# Minibinder variants against archaeal Spt5

Target, transcription elongation factor Spt5 from Candidatus Aenigmatarchaeota archaeon (possibly a single domain of it): MLLAVRTTTGRENIVIDSLTTKIKNENIAVKALVHPEELRGYIFIEGDLSVIEQAIKGVPHVRGIINKEVEMKDIEKFIVPEKQEIQAEIGDIVEIIIGPFKGEKGKVTRVDEKKNELTIELLEAAIPIPVTISLNSVRIHEKKKKENEPQL

Starting design, a 68-residue minibinder: MSFEEKEANLKRMPSPFREFLLKALADPENYEVEMERLDDEGRMFDVRLYIAGYGKPRMTFRLFEDDQ

A model of the two together, with the target as the first chain:
Amino acid sequence: MLLAVRTTTGRENIVIDSLTTKIKNENIAVKALVHPEELRGYIFIEGDLSVIEQAIKGVPHVRGIINKEVEMKDIEKFIVPEKQEIQAEIGDIVEIIIGPFKGEKGKVTRVDEKKNELTIELLEAAIPIPVTISLNSVRIHEKKKKENEPQL
Amino acid sequence: MSFEEKEANLKRMPSPFREFLLKALADPENYEVEMERLDDEGRMFDVRLYIAGYGKPRMTFRLFEDDQ
């Protein structure tokens, strides 16, 4: 069964690490710990009810369990982002994560929010090579730095 | 970790999440799966699931093998 565990908001990863240590040291038969990135103040723990109760006992930042079984398909819903846009701006450095340019880094030169596309110039090229790709094909590597502070 | 190592390690996990993660591993156009071994015995893993176009994992799984 899969149950939600309430945690102190912002302590989800600390709780996971503490549980991992206890599970290992006490040989507790937990199958999985799951943390959706967008869900704050909760993690999920998989195992029999008695196993879950044993695992969380005395763990700092655990505030309780929700005694309602969660289905795995409900966890999968957290994977799909809501209206997710990469917040890329002209001047940002991005890394291509999909396709023939995977692993290449580039500077954003154009953003087309309507088509969900970016144009980037590859950093490793001796001359500017423009590549137009989906926002879903990159990750932010570096936000652009402030060019100048205003001086008065 | 290679694709073959990720696949082999996931197949040993008792969690039903292994099936979803195996499907995601086989679908690199939509997902990226990073997998890190946490112990010397290879019985505990962190698995980070990314969706294409996102700079951070969407979900983190910590998986435990049987007989721990």

Every structure and every binding effect described here was computed; nothing was measured in the laboratory.

The site on the target joins helix residues (I16, D17, T20, I23, K24, M72, I75, E76, F78, I79) to an exposed strand running from K31 to P36, with loop residues such as V30, E37 and E38 at its margins. It is largely greasy, with charged residues scattered through it. In the starting design, the binder's third strand lay along the target strand: R58, T60, R62 and F64 formed backbone hydrogen bonds with E37, H35, L33 and K31 respectively. The side chains of M59, F61 and F64 covered nonpolar target residues, while R62 paired with D17 and R58 with E38. From the binder's second helix, F17 reached L2, V34, M72 and I75, and F20 touched I79.

Each variant was built on the parent sequence, meaning the best design so far, and compared with it. A variant became the new parent only if it was predicted to be better.

1. L49I swapped one branched aliphatic side chain for another on the binder's second strand. The calculation saw no real difference, and the parent sequence stayed as it was. L49 had rested against the target's I79, and I49 did the same. The two side chains are equal in size and both nonpolar, which probably explains the tie.

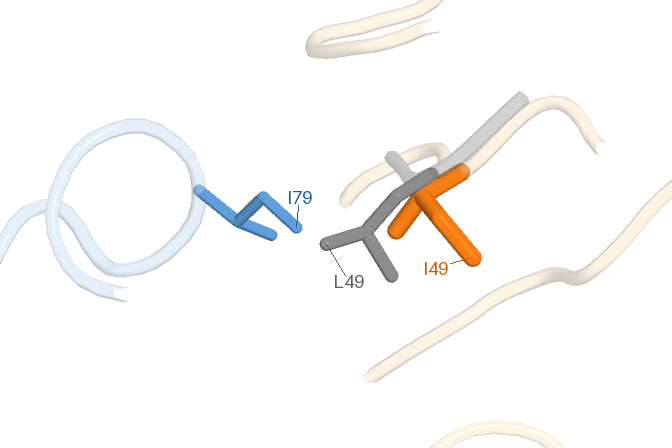
Close-up of L49I, with the old side chain in gray, the new one in orange and the target's I79 in blue. These views use one predicted model apiece and draw its polar contacts as dashes; some don't hold up in repeat predictions, and the text doesn't count them.

2. F64E placed an acid on the third strand, where F64 had been buried among the target's T20, I23, V30 and L33. The modelled interface deteriorated, and the mutation was not kept. E64 retained the backbone hydrogen bond with K31, but its side chain lost all four of those contacts. A charged group is a poor match for a mostly greasy pocket, which is the likely reason.

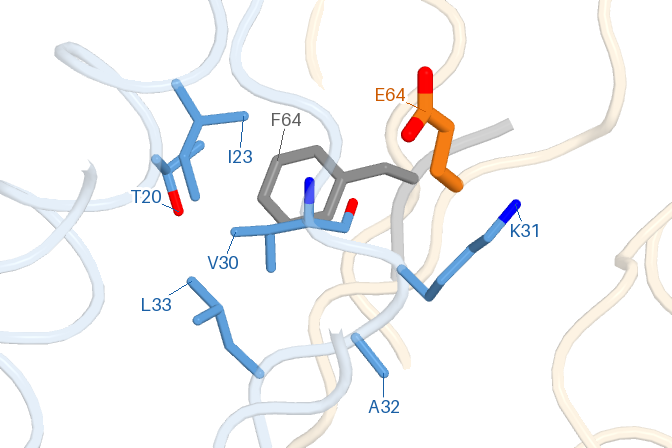
Close-up of F64E with target residues T20, I23, V30, K31, A32 and L33.

3. E29S replaced an acid with a small polar residue in a binder loop. The predicted effect was negligible, so the parent sequence was unchanged. Neither E29 nor S29 held a lasting contact with the target, so there was little for the mutation to disturb.

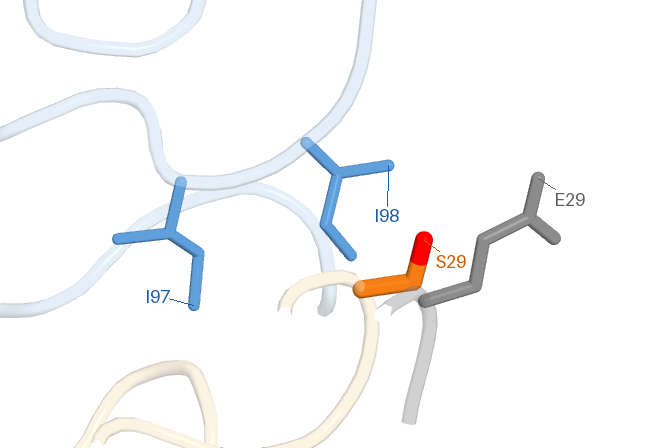
Close-up of E29S with target residues I97 and I98.

4. E32Q + K56Y + Q68E altered the first strand, a loop and the C-terminal end. Together they left predicted binding about level, and none was carried forward. E32 had formed a salt bridge with the target's R139, which the uncharged Q32 gave up. Y56 only grazed E38, and position 68 touched nothing in either form. The R139 salt bridge seems to have counted for little, though the other two mutations could have masked a loss.

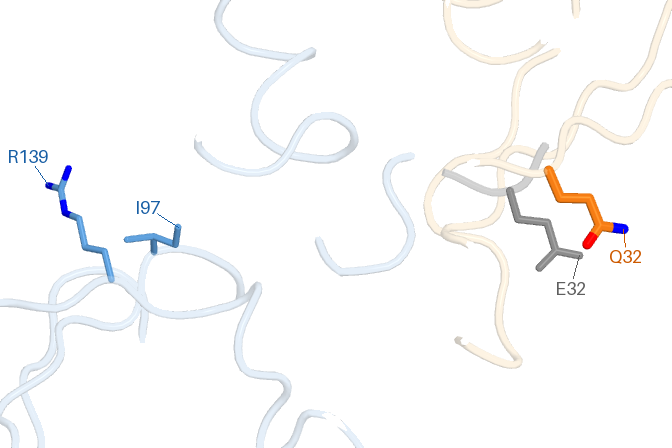
Close-up of E32Q with target residues I97 and R139.

5. A52S added a hydroxyl group in a loop. The calculation rated it equal to the parent sequence, which was retained. A52 had made only slight contact with the target's N136, and S52 made none that lasted. A position this marginal probably has little influence on the interface.

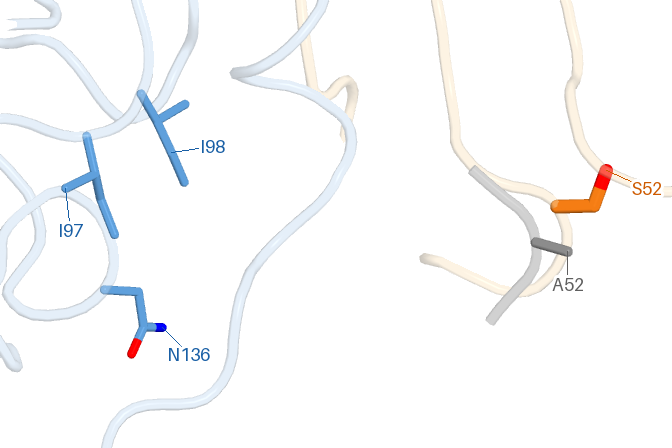
Close-up of A52S with target residues I97, I98 and N136.

6. S15Y + E32D + Q68T combined a much larger side chain in the loop before helix 2 with two changes farther along the chain. This variant was predicted to diminish binding and was dropped. S15 had rested on the target's K31 and hydrogen-bonded to E46; Y15 did neither. D32 also lacked the salt bridge to R139. The bulk of tyrosine may have cost the contacts at position 15, but the three mutations were not separated.

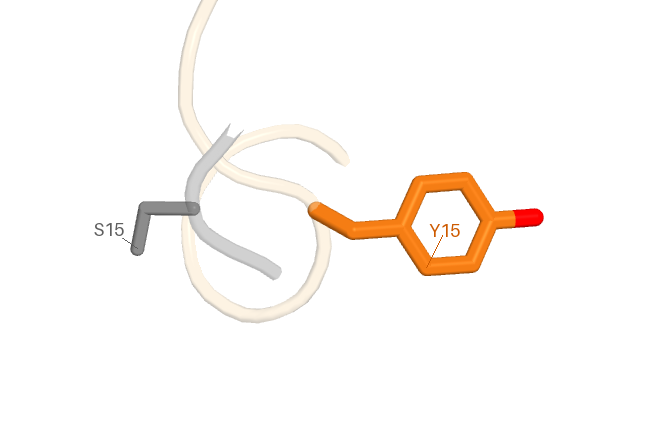
Close-up of S15Y, with the old binder laid onto the new pose and no target residue near enough to be drawn.

7. L49F + I51P + F61K changed two neighboring positions on the second strand and one on the third. The set was disfavored by the calculation, leaving the parent sequence in place. The binder shifted in its predicted pose. F49 still reached I79 and added V80, P51 kept P81 but lost I79, and K61 lay against L33 and V34. Elsewhere, F17 lost L2 and I75, and M59 lost I75. A charged lysine facing nonpolar residues is one plausible problem, but the blame cannot be divided among the three.

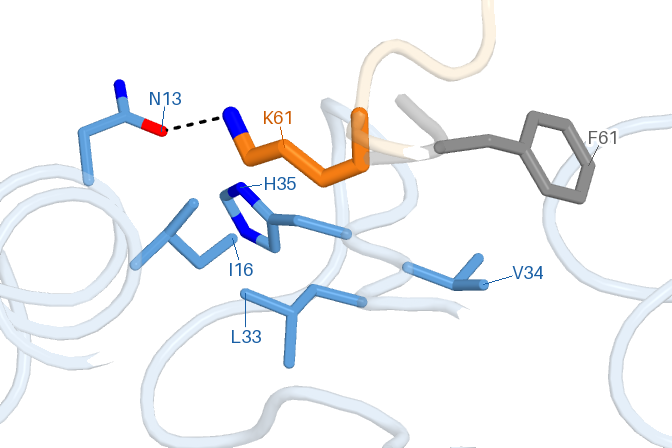
Close-up of F61K with target residues N13, I16, L33, V34 and H35.

8. E32S tested the first-strand position by itself. Predicted binding was essentially unchanged, and E32 stayed. Serine has no charge, so the salt bridge between E32 and the target's R139 disappeared. Its loss at no visible cost suggests that this outlying pair added little.

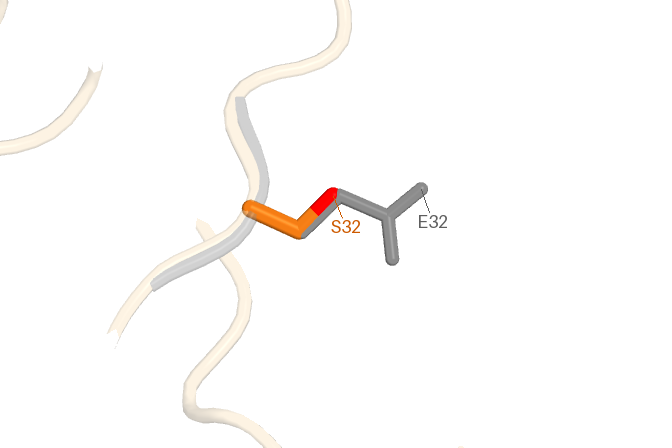
Close-up of E32S, with the old binder laid onto the new pose and no target residue near enough to be drawn.

9. P16L put leucine in the loop just ahead of helix 2. The modelled interface improved, and P16L became part of the parent sequence. P16 had leaned on the target's M72. L16 instead lay against E46 and made a hydrogen bond to it through its own backbone, while F20 picked up contact with M72. The added hydrogen bond and the wider contact around it probably both contributed.

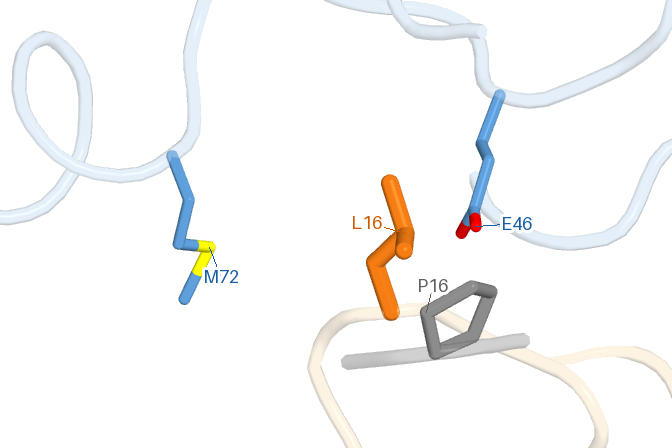
Close-up of P16L with target residues E46 and M72.

10. D39E + L49G + Y54R touched two loops and the second strand. The predicted effect was negative, and all three were discarded. E39 gained a salt bridge with the target's K24, and R54 brushed P81, N116 and N136. G49, with no side chain to offer, lost I79. That missing nonpolar contact may have outweighed the new charge pair, although the mutations were tried only as a group.

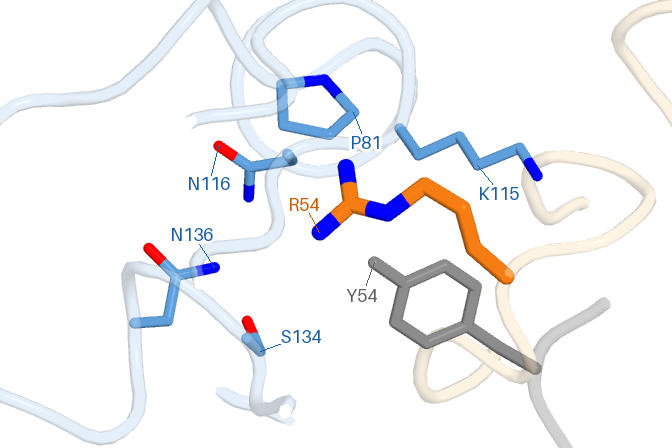
Close-up of Y54R with target residues P81, K115, N116, S134 and N136.

11. F64M returned to the third-strand pocket with a flexible, nonpolar side chain. It scored level with the parent sequence, so F64 remained. M64 kept I23, V30 and L33 along with the backbone hydrogen bond to K31, but lost side-chain contact with T20 and K31. Since glutamate had fared worse here, the pocket appears to need a nonpolar side chain more than an aromatic one.

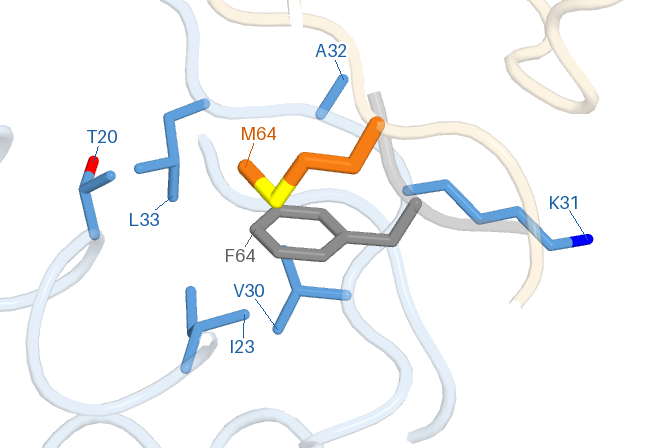
Close-up of F64M with target residues T20, I23, V30, K31, A32 and L33.

12. L49I + M59F + R62E paired the earlier leucine swap with two third-strand changes. This combination was predicted to weaken binding, and the parent sequence stood. F59 kept P36, F78 and I79 but lost V34 and I75, and I49 no longer reached I79. E62 held its backbone hydrogen bond with L33 but lost the salt bridge with D17 and the hydrogen bond to T20. Placing an acid near the acidic D17 is a likely source of trouble, but its share of the loss is unknown.

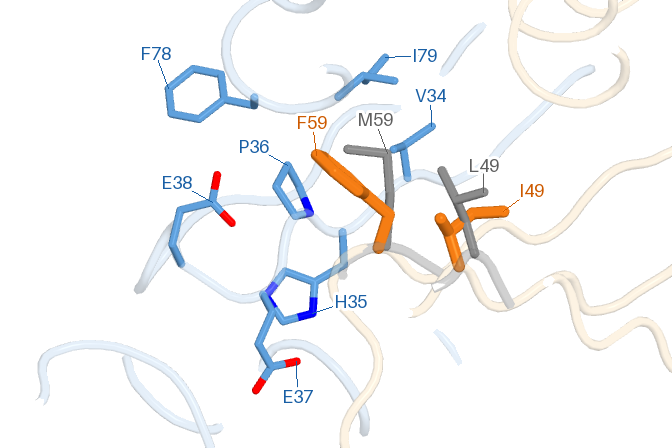
Close-up of M59F and L49I with target residues V34, H35, P36, E37, E38, F78 and I79.

13. F20L trimmed an aromatic ring to a smaller aliphatic side chain on helix 2. The mutation was favored by the calculation and entered the parent sequence. F20 had covered M72 and I79; L20 kept both and added E76. The smaller side chain may simply suit this surface better.

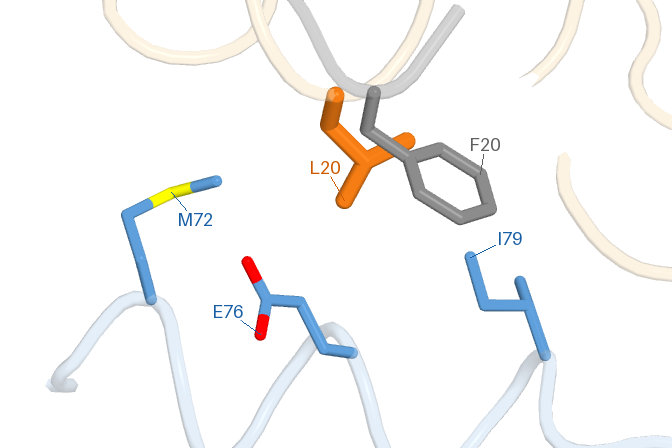
Close-up of F20L with target residues M72, E76 and I79.

14. D66E lengthened an acidic side chain near the C-terminus. Predicted binding held steady, and D66 was kept. Neither residue made a lasting contact with the target, and the charge was the same, so a flat result is unsurprising.

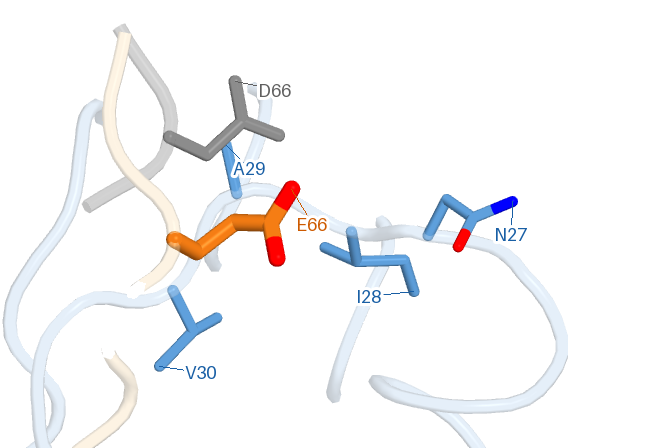
Close-up of D66E with target residues N27, I28, A29 and V30.

15. K56N removed a positive charge from a loop. The calculation gave no meaningful change, and the parent sequence kept its lysine. K56 had only skimmed the target's E37, and N56 left it alone. So slight a contact probably had little to lose.

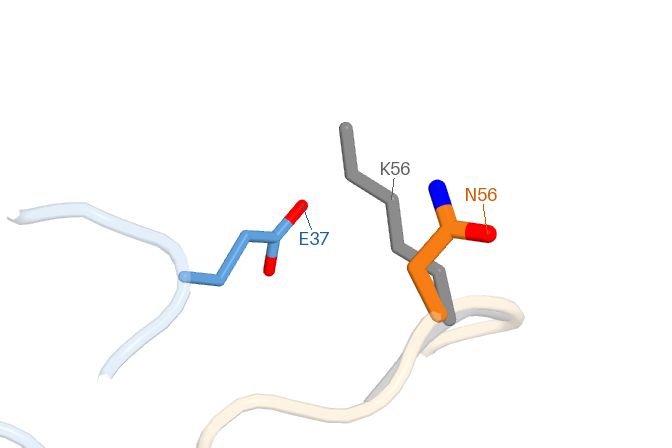
Close-up of K56N with target residue E37, the old binder laid onto the new pose.

16. E32V + R37Q + F61L made two changes on the first strand and one on the third. Together they were predicted to boost binding, and all three were carried forward. Positions 32 and 37 had no steady target contact before or after, while L61 rested on V34 just as F61 had. D67 gained a hydrogen bond to N27, but L20 lost E76 and M59 lost F78. These contacts do not explain the gain, nor show which mutation mattered.

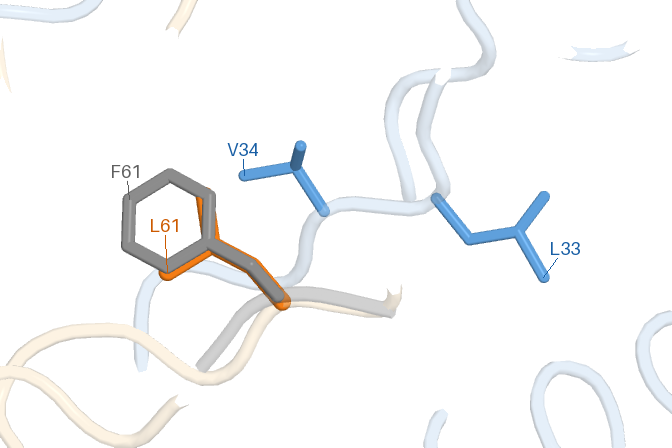
Close-up of F61L with target residues L33 and V34.

17. F17L made the same kind of trim on helix 2, one turn before L20. It came out even with the parent sequence and was not adopted. F17 had covered L2, V34, M72 and I75; L17 kept V34 and M72, while L20 regained E76. Both side chains are nonpolar, which may be why the smaller one was tolerated.

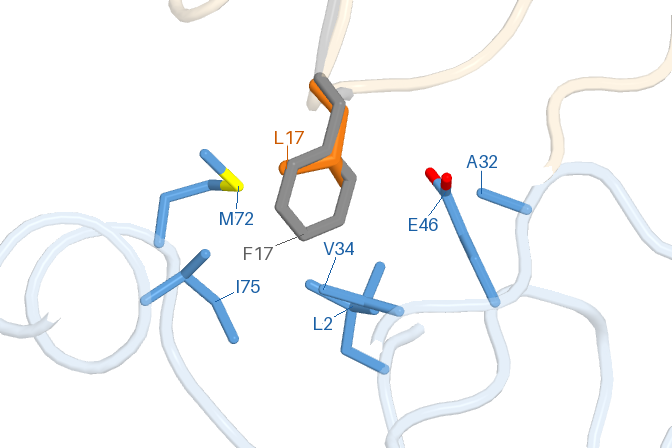
Close-up of F17L with target residues L2, A32, V34, E46, M72 and I75.

The overall best was therefore the parent sequence from variant 16, carrying P16L, F20L, E32V, R37Q and F61L. It was predicted to bind far better than the starting design, with a confidently modelled interface.

Final design: MSFEEKEANLKRMPSLFRELLLKALADPENYVVEMEQLDDEGRMFDVRLYIAGYGKPRMTLRLFEDDQ

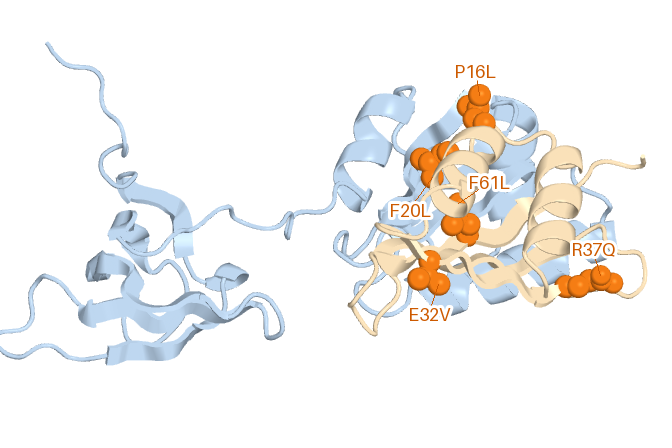
The whole final complex, with the target in pale blue, the binder in pale orange and the side chains that differ from the start as orange spheres.

## What this target wants from a binder

The predictions favor a strand paired with the target's K31 to E37 stretch, backed by a nonpolar helix face. Position 64 needs a nonpolar side chain: phenylalanine and methionine ranked alike, and glutamate alone was worse. On the helix, leucine was preferred to phenylalanine at 20, while either served at 17. Leucine also beat proline at 16, beside E46.

Other lessons are less certain because the mutations came in groups. Leucine at 61 arrived with a gain and lysine with a loss, which hints at a nonpolar preference against V34. An arginine at 62 can pair with D17, so an acid there looks unwise. A small residue at 15 keeps its contacts with K31 and E46, which tyrosine lost. At 49, leucine and isoleucine were equivalent when swapped alone, and the glycine that abandoned I79 appeared in a weaker variant. R58, which pairs with E38, was never varied.

Changes at 29, 52 and 66, which lie off the main contact surface, made little predicted difference, and neither did removing the lysine at 56. The salt bridge from E32 to R139 also proved dispensable in the calculation. The main things to avoid are charge in the pocket around I23, V30 and L33 and, more tentatively, lost nonpolar contact with I79.